Scientist: The most striking feature of this site is a tryptophan on the target, held on a helix and flanked by leucine and alanine, with charged residues nearby. The target is 2-oxo-4-hydroxy-4-carboxy-5-ureidoimidazoline decarboxylase from Streptomyces, and the binder is an 81-residue minibinder. What does the starting design do there?

Target sequence: MARFNALSPEAAQAALMQCCGSRRWAHRVSTHRPYPDLGTLIAAADEASYDLSQADLTEALAAECSEELGHGASYAALLALDAAHAEYERKFGHAFVICLDGHPPEERVAHLLAAIRRRMGHEEDEERSISADELRRVAQARLCDLTHWLTSADGLSGAETGLFAPVG
Starting binder sequence: SMRRMMRRMFKYFVRRAARDHGLSEEEVEEYMRADGDPAGMARALLRLFDRFPELREQYSDLYPIMMPGFREMAEEEARRR

Computed backbone of the complex, before any changes:
């Protein structure tokens, strides 16, 4: 947590935008630093997600791209995914957003295909609400990844010049 | 996981250099070949920040944080032989 709290506003904004593509969301999470722990940070990020305006949500959804699941997927499954994503994007005007972290890697392709098919049948307002909820979950997962990375850097303090130093 | 965030930040800086500092699309593709390779990403970022020191200065607080994580991942791959 200390490293996240100590980031400059520019660095914090850049990192938080990788979690959720709303500038207002990233700014709000950044400006409420410092956070005492990960749980407090996650709670603040959730509040910020629930407070997104429709314009903020449009901005955040426009920043998303379809999840790539090339590992272990058959050629036929990849073709089906490409077709399903294209159809979804034509209907709803944004990428298909889903948090897959609750599923084992071997189940993700089938789950993704089933979820796209199911959600294709929704009205625009219903699908927008579901997309907002999935975006909140994805942002939370990415924020955990970010803080985990920053915590690992704390454990590696002073190792910057070793293996990665250029020779010559 | 942590790897996903590291890859997102790597791609962010390469794209930022293209947008603001004149890195060509050919060069962007060259840098992007390191995506998913922790040692390669670390070396590519060192080259990028050496080439564009104003970018390194702007993100001087992130630079010391990012590089140890890439090093740890590269060391883990080397141990796995």
């Amino acid at each position: 947590m200390a490293r996240f709290n100590a980031l400059s506003p520019e660095a914090a904004q850049a990192a938080l935008m990788q979690c959720c593509g709303s500038r207002r969301w990233a700014h709000r999470v950044s400006t409420h630093r410092p956070y005492p722990d990960l749980g407090t940070l996650i709670a603040a990020a959730d509040e910020a997600s629930y407070d997104l305006s429709q314009a903020d949500l449009t901005e955040a959804l426009a920043a998303e791209c379809s999840e790539e699941l090339g590992h272990g997927a058959s050629y036929a499954a990849l073709l089906a995914l490409d077709a399903a994503h294209a159809e979804y994007e034509r209907k709803f005007g944004h990428a298909f957003v889903i948090c897959l972290d609750g599923h084992p890697p071997e189940e993700r392709v089938a789950h993704l295909l089933a979820a796209i098919r199911r959600r294709m049948g929704h009205e625009e307002d219903e699908e927008r609400s579901i997309s907002a909820d999935e975006l909140r979950r994805v942002a939370q997962a990415r924020l955990c990844d970010l803080t985990h990375w920053l915590t690992s850097a704390d454990g590696l303090s002073g190792a910057e010049t070793g293996l990665f130093a250029p020779v010559g | 996981s942590m790897r996903r965030m590291m890859r997102r930040m790597f791609k962010y800086f390469v794209r930022r250099a293209a947008r603001d500092h004149g890195l060509s699309e050919e060069e962007v593709e060259e840098y992007m070949r390191a995506d998913g390779d922790p040692a390669g990403m670390a070396r590519a970022l060192l080259r990028l920040f050496d080439r564009f020191p104003e970018l390194r200065e702007q993100y001087s607080d992130l630079y010391p944080i990012m590089m140890p994580g890439f090093r740890e991942m590269a060391e883990e791959e080397a141990r796995r032989r």

Colleague: One caution first: all the structures and binding effects we discuss come from computation, and none has been measured. The tryptophan is target W149. In the model, binder M2, M5, M6 and M9, from the first loop and helix 1, lie against it, as does M66 from helix 4. Helix 4 also places Y59, D61, L62 and I65 along target residues R3 to A14, while R4 and R8 supply charge on helix 1.

Scientist: Start with M5K, in the middle of helix 1. How does that mutant fare against the parent?

Colleague: It is predicted to be severely damaging, so the parent stays. M5 lies against target Q18, R142, L146 and W149. With K5 the model settles on no placement it trusts, so no new contacts can be read. A likely reason is charge: lysine brings a positive charge to a spot that is partly greasy and already holds the target's own R142.

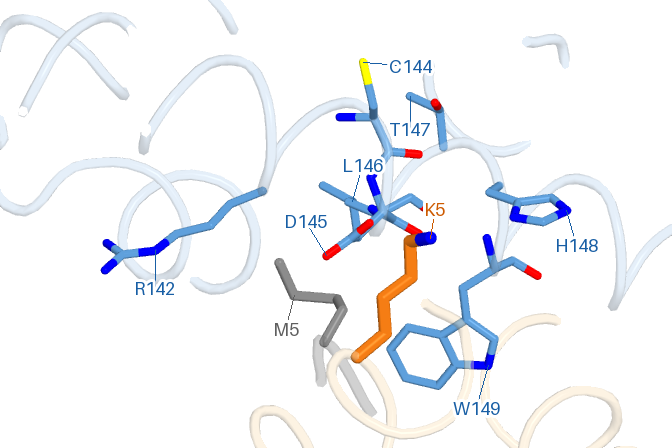
Close-up of M5K laid onto the earlier design's pose, with the old side chain gray, the new one orange and target residues including R142, L146 and W149 blue. The close-ups each come from a single predicted structure, whose polar contacts are dashed; the description keeps to bonds found in a majority of the models.

Scientist: Next, a double mutant on helix 4 of the same parent: L62S+I65L.

Colleague: Binding is predicted to be badly impaired, and the parent is kept. L62 touches target L7 and A11, and I65 touches R3, L150 and A153. Neither new side chain has a reliable modelled position. Serine is small and polar, so it probably gives up greasy contact at 62, but the pair can't tell us how much each substitution contributes.

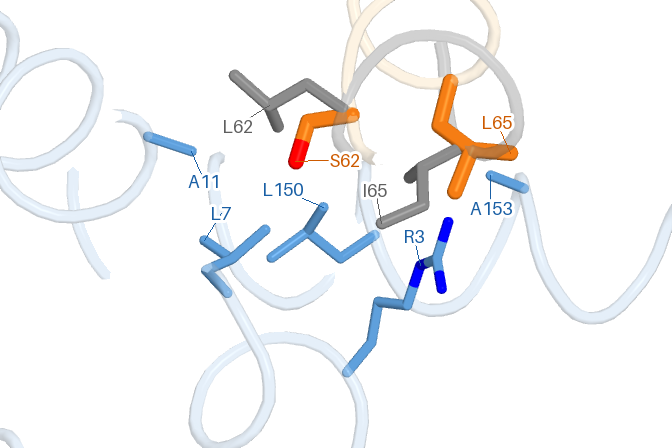
Close-up of L62S and I65L, with target residues R3, L7, A11, L150 and A153.

Scientist: Then M9F+P68Q, which joins a helix 1 substitution to one on helix 4?

Colleague: This mutant is expected to be a much stronger binder, and it becomes the parent. M9 touches target A15, Q18 and W149; F9 keeps all three and adds L146. P68 has no lasting contact, whereas Q68 rests on L156. The pose also shifts: R8 gains a salt bridge with target E64, while D61 and L62 lose their contact with L7. The broad aromatic ring plausibly suits this greasy patch, though the gain belongs to the pair.

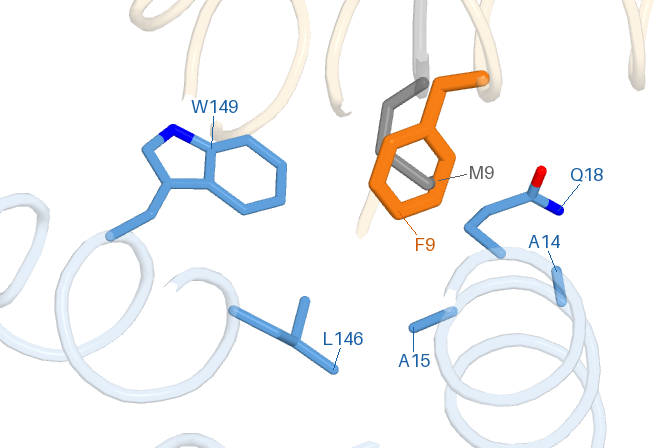
Close-up of M9F, with target residues A14, A15, Q18, L146 and W149.

Scientist: With F9 and Q68 in the parent, what does P64F do on helix 4?

Colleague: It is predicted to be highly damaging, so that parent remains. P64 has only a marginal contact with target L156, and F64 has no lasting one. Losing so little doesn't account for so large a drop, and the contacts offer no other explanation.

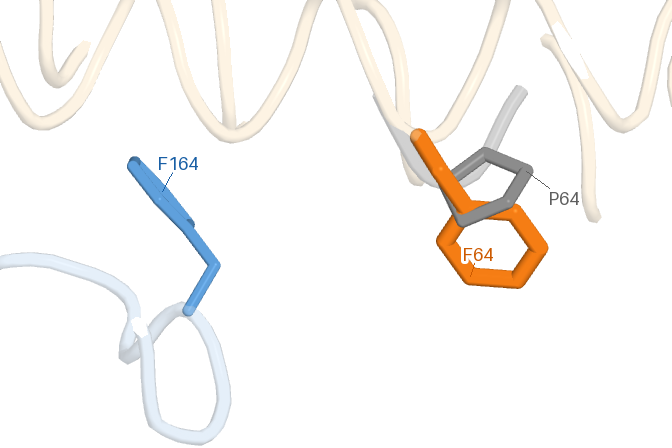
Close-up of P64F, with target residue F164.

Scientist: And F13E+P64R, with one substitution on each helix?

Colleague: That double mutant is also expected to be a far weaker binder, and the parent is unchanged. F13 just grazes target A14, and P64 just grazes L156. Neither E13 nor R64 is placed with confidence. Both substitutions put charge where an uncharged residue was, which may be unwelcome, but the two effects can't be separated.

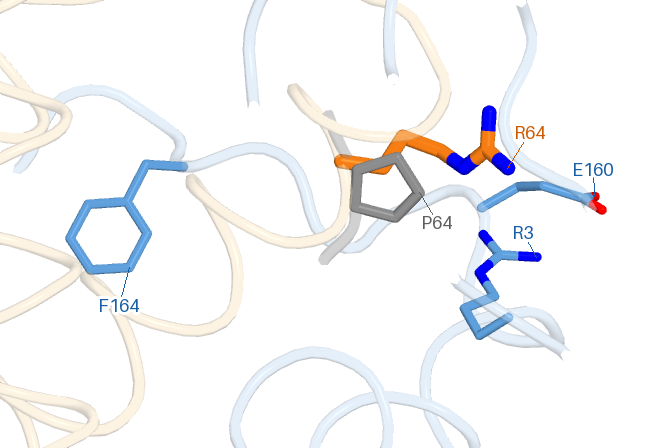
Close-up of P64R, with target residues R3, E160 and F164.

Scientist: Back to helix 1, then. What happens with F9N?

Colleague: Binding is predicted to be strongly impaired, and F9 stays in the parent. The phenylalanine spans target A15, Q18, L146 and W149. The model gives N9 no dependable position. Asparagine is smaller and polar, so it is probably a poor substitute for an aromatic ring among these mostly greasy neighbours.

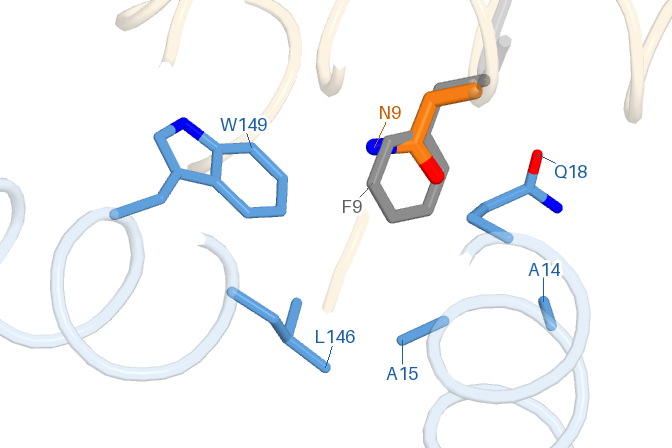
Close-up of F9N, with target residues A14, A15, Q18, L146 and W149.

Scientist: Now M2I+I65L, one in the first loop and one on helix 4. I65L has already appeared beside L62S.

Colleague: Here it is part of a mutant predicted to be advantageous, and this pair enters the parent. I2 keeps M2's contact with target W149. L65 keeps R3 and W149 but gives up L150 and A153. Nearby, M5 trades R142 for D145. All the side chains exchanged are greasy, so the character of the surface is preserved, but the contacts don't show where the gain arises or which substitution brings it.

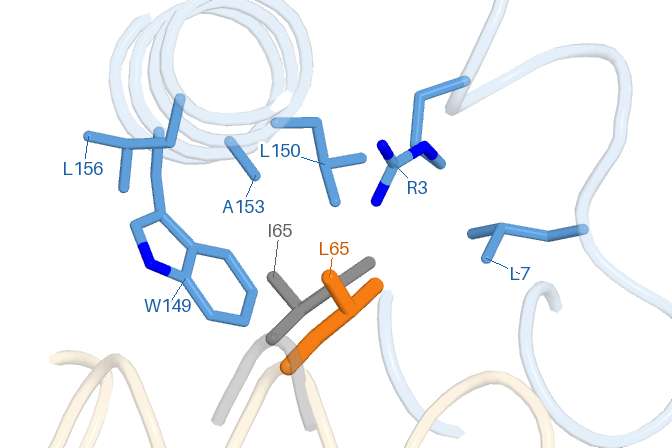
Close-up of I65L, with target residues R3, L7, W149, L150, A153 and L156.

Scientist: Against this new parent, how does Y12S on helix 1 do?

Colleague: Y12S is predicted to be very damaging, leaving the parent as it was. Y12 lies against target A14 and Q18, but S12 has no trustworthy modelled placement. Serine lacks the aromatic ring and most of the bulk, which probably leaves this part of the target helix poorly covered.

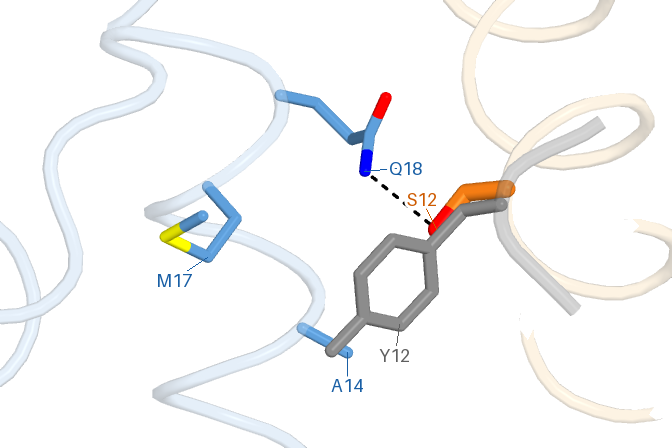
Close-up of Y12S, with target residues A14, M17 and Q18.

Scientist: Position 5 again, this time with a greasy replacement: M5L?

Colleague: This substitution is predicted to improve binding, and L5 joins the parent. M5 touches target D145 and L146; L5 keeps L146 and swaps D145 for W149. Elsewhere R4 gains a salt bridge with E67, while the backbone of S1 loses its hydrogen bond to D145. Leucine is uncharged and nonpolar, which plausibly suits a place beside L146 and W149.

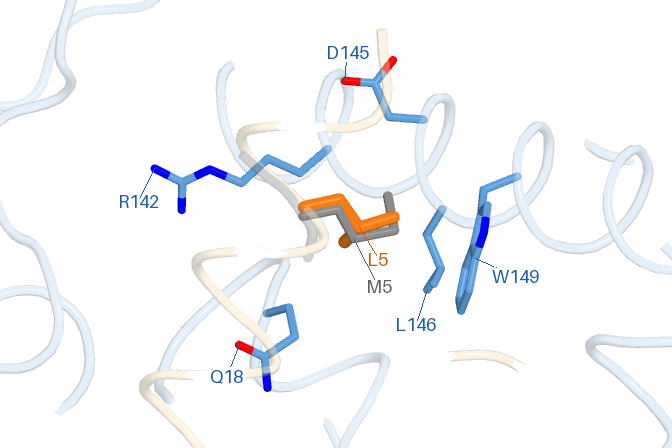
Close-up of M5L, with target residues Q18, R142, D145, L146 and W149.

Scientist: If greasy character matters at position 9 too, is F9V enough?

Colleague: No, F9V is expected to be a much weaker binder, so F9 is retained. V9 keeps only a slight contact with target Q18, losing A15, L146 and W149. L62 and M66 move onto W149, and the backbone of L65 hydrogen-bonds to it, yet Y12 loses M17. Valine is nonpolar but small, so it probably can't fill the space the ring occupied.

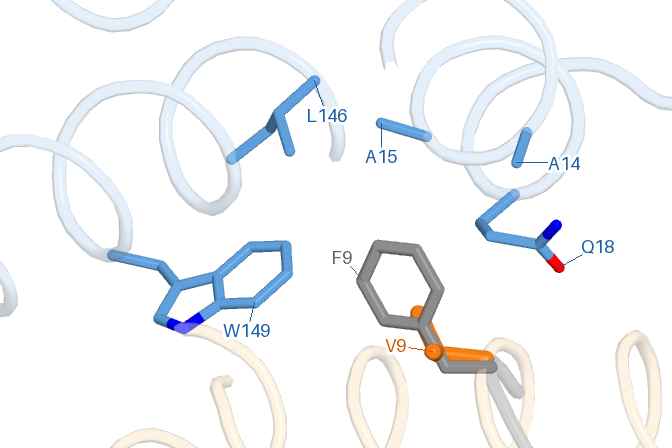
Close-up of F9V, with target residues A14, A15, Q18, L146 and W149.

Scientist: What about more bulk on helix 4, with L62F?

Colleague: That is predicted to be strongly damaging, and the parent keeps L62. The leucine touches only target A11, whereas F62 reaches L7, A11 and W149. Y12 loses M17 in return. So the mutant has more contact at the substituted position and a much worse prediction. The larger ring may crowd its surroundings, but the contacts alone don't settle that.

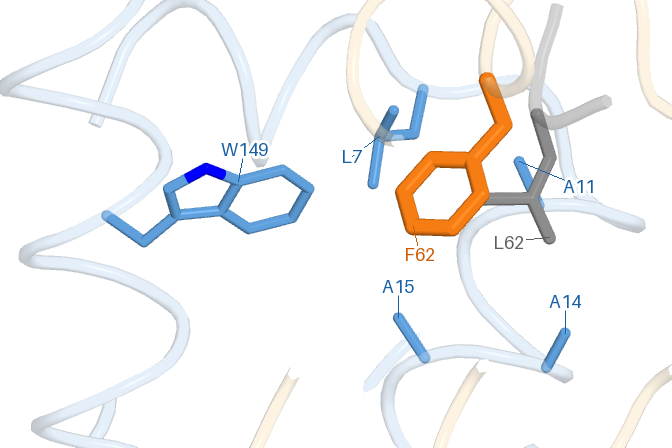
Close-up of L62F, with target residues L7, A11, A14, A15 and W149.

Scientist: Then position 5 once more, now polar but uncharged: L5N.

Colleague: Binding is predicted to be greatly impaired, so L5 stays. Its contacts with target L146 and W149 disappear, and N5 only brushes Q18. The disturbance spreads: R8 loses its salt bridge with E64, F9 loses L146, and Y12 loses Q18. Asparagine's polarity is a likely problem here, since it offers little to a leucine and a tryptophan.

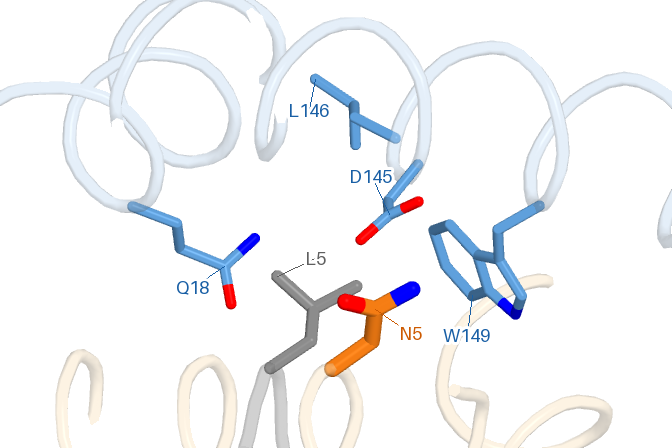
Close-up of L5N, with target residues Q18, D145, L146 and W149.

Scientist: The charged residues on helix 1 come next, with R4K+R8V.

Colleague: The double mutant is expected to be a far weaker binder, and both arginines stay in the parent. K4 preserves the salt bridge with target E67. R8 does more: its side chain hydrogen-bonds to the backbone of Q18, forms a salt bridge with E64, and lies against Q18 and R142, despite the like charge of R142. V8 keeps only Q18. Losing the charge at 8 is the likelier cause, though R4K isn't tested alone.

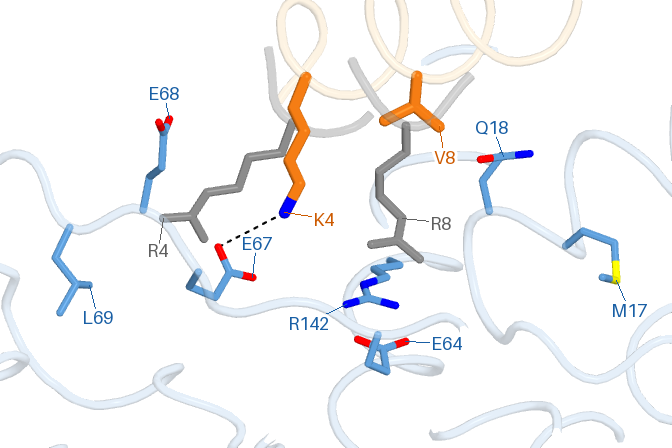
Close-up of R4K and R8V, with target residues including Q18, E64, E67 and R142.

Scientist: And D61L+G69P, both on helix 4?

Colleague: This pair is predicted to be severely damaging, so the parent holds. D61 hydrogen-bonds to target S8, at both its backbone and its side chain. L61 loses both bonds and touches L7 instead. G69 has a marginal contact with W149, and P69 has no lasting one. The pose shifts as well: L5 gains D145, but Y12 loses M17 and L65 loses W149. A nonpolar leucine can't replace the aspartate's hydrogen bonds, which may explain part of the drop, but G69P is mixed in.

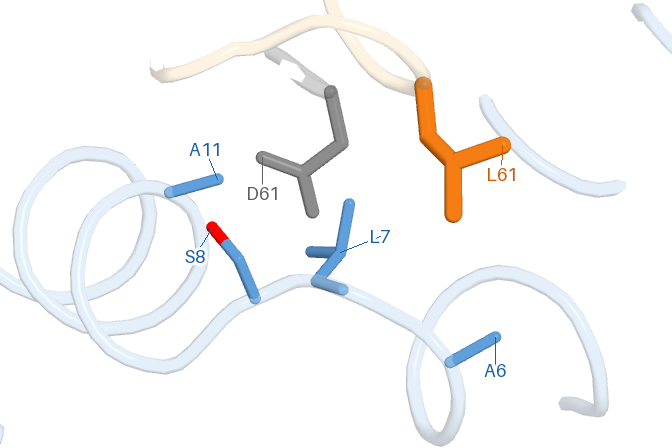
Close-up of D61L, with target residues A6, L7, S8 and A11.

Scientist: L65 sits beside target R3. Does L65E make use of that charge?

Colleague: It does in the model, yet the mutant is predicted to be highly damaging and the parent remains. L65 touches R3 and W149. E65 forms a salt bridge with R3, keeps W149 and adds A153. The backbones of S1 and D61 also gain hydrogen bonds, to D145 and R3, and L62 reaches W149. On contacts alone this looks richer. Perhaps placing a charge beside W149 and A153 costs more than the salt bridge returns, but that is only an inference.

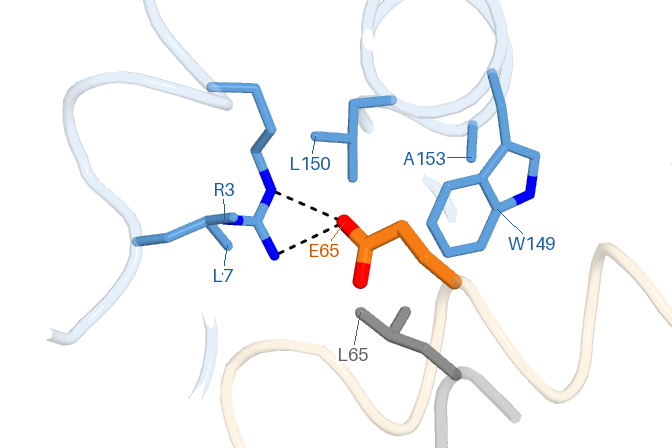
Close-up of L65E, with target residues R3, L7, W149, L150 and A153.

Scientist: One more at position 9: F9H, which keeps an aromatic ring but makes it more polar.

Colleague: F9H is predicted to impair binding, though by less than F9N or F9V, and the parent keeps F9. H9 still touches target A15 and Q18 but loses L146 and W149. The S1 backbone gains a hydrogen bond to D145, L5 gains D145 and L62 gains W149, while Y12 loses M17. An aromatic ring alone seems insufficient; histidine's polarity probably suits L146 and W149 less well.

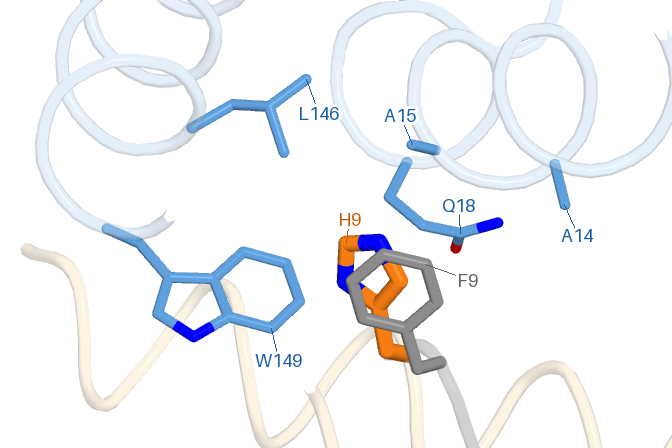
Close-up of F9H, with target residues A14, A15, Q18, L146 and W149.

Scientist: So which design is the overall best?

Colleague: The parent carrying M2I+M5L+M9F+I65L+P68Q. It is expected to be a much stronger binder than the starting design, and its modelled interface is confident.

Final binder sequence: SIRRLMRRFFKYFVRRAARDHGLSEEEVEEYMRADGDPAGMARALLRLFDRFPELREQYSDLYPLMMQGFREMAEEEARRR

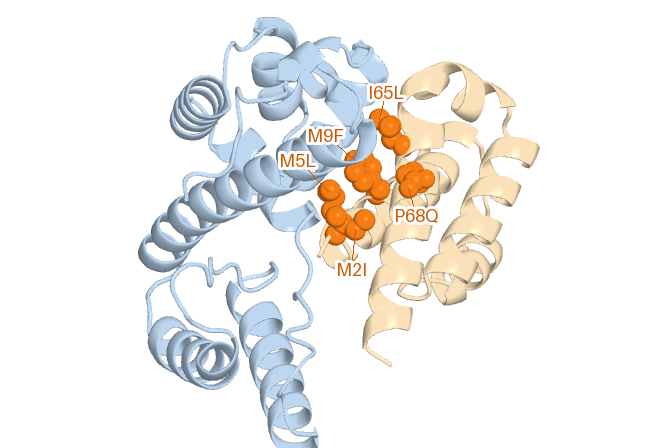
The whole final complex, with the target pale blue, the binder pale orange and the side chains that differ from the start shown as orange spheres.

Scientist: What does this target want from a binder, then?

Colleague: The predictions favor a greasy centre on helix 1, facing L146 and W149. Position 9 favors a large, nonpolar aromatic: phenylalanine outranks asparagine, valine and histidine. Position 5 favors leucine over methionine, with lysine and asparagine both poor. Position 12 favors tyrosine over serine, the only alternative tried.

On helix 4, position 62 favors leucine; phenylalanine is damaging despite its extra contacts, and serine was tried only in a pair. Position 65 accepts leucine, but glutamate is damaging even with its salt bridge to R3.

Around that centre, the predictions favor keeping R8, which meets Q18 and E64, and D61, which meets S8, although both were changed only alongside another residue. P64 is also best left alone, for reasons the contacts don't reveal. The benefits of I2 and Q68 remain unseparated from those of their partners.

The things to avoid are polar or charged side chains in the greasy centre, undersized ones at position 9, and the assumption that more contacts mean a stronger binder.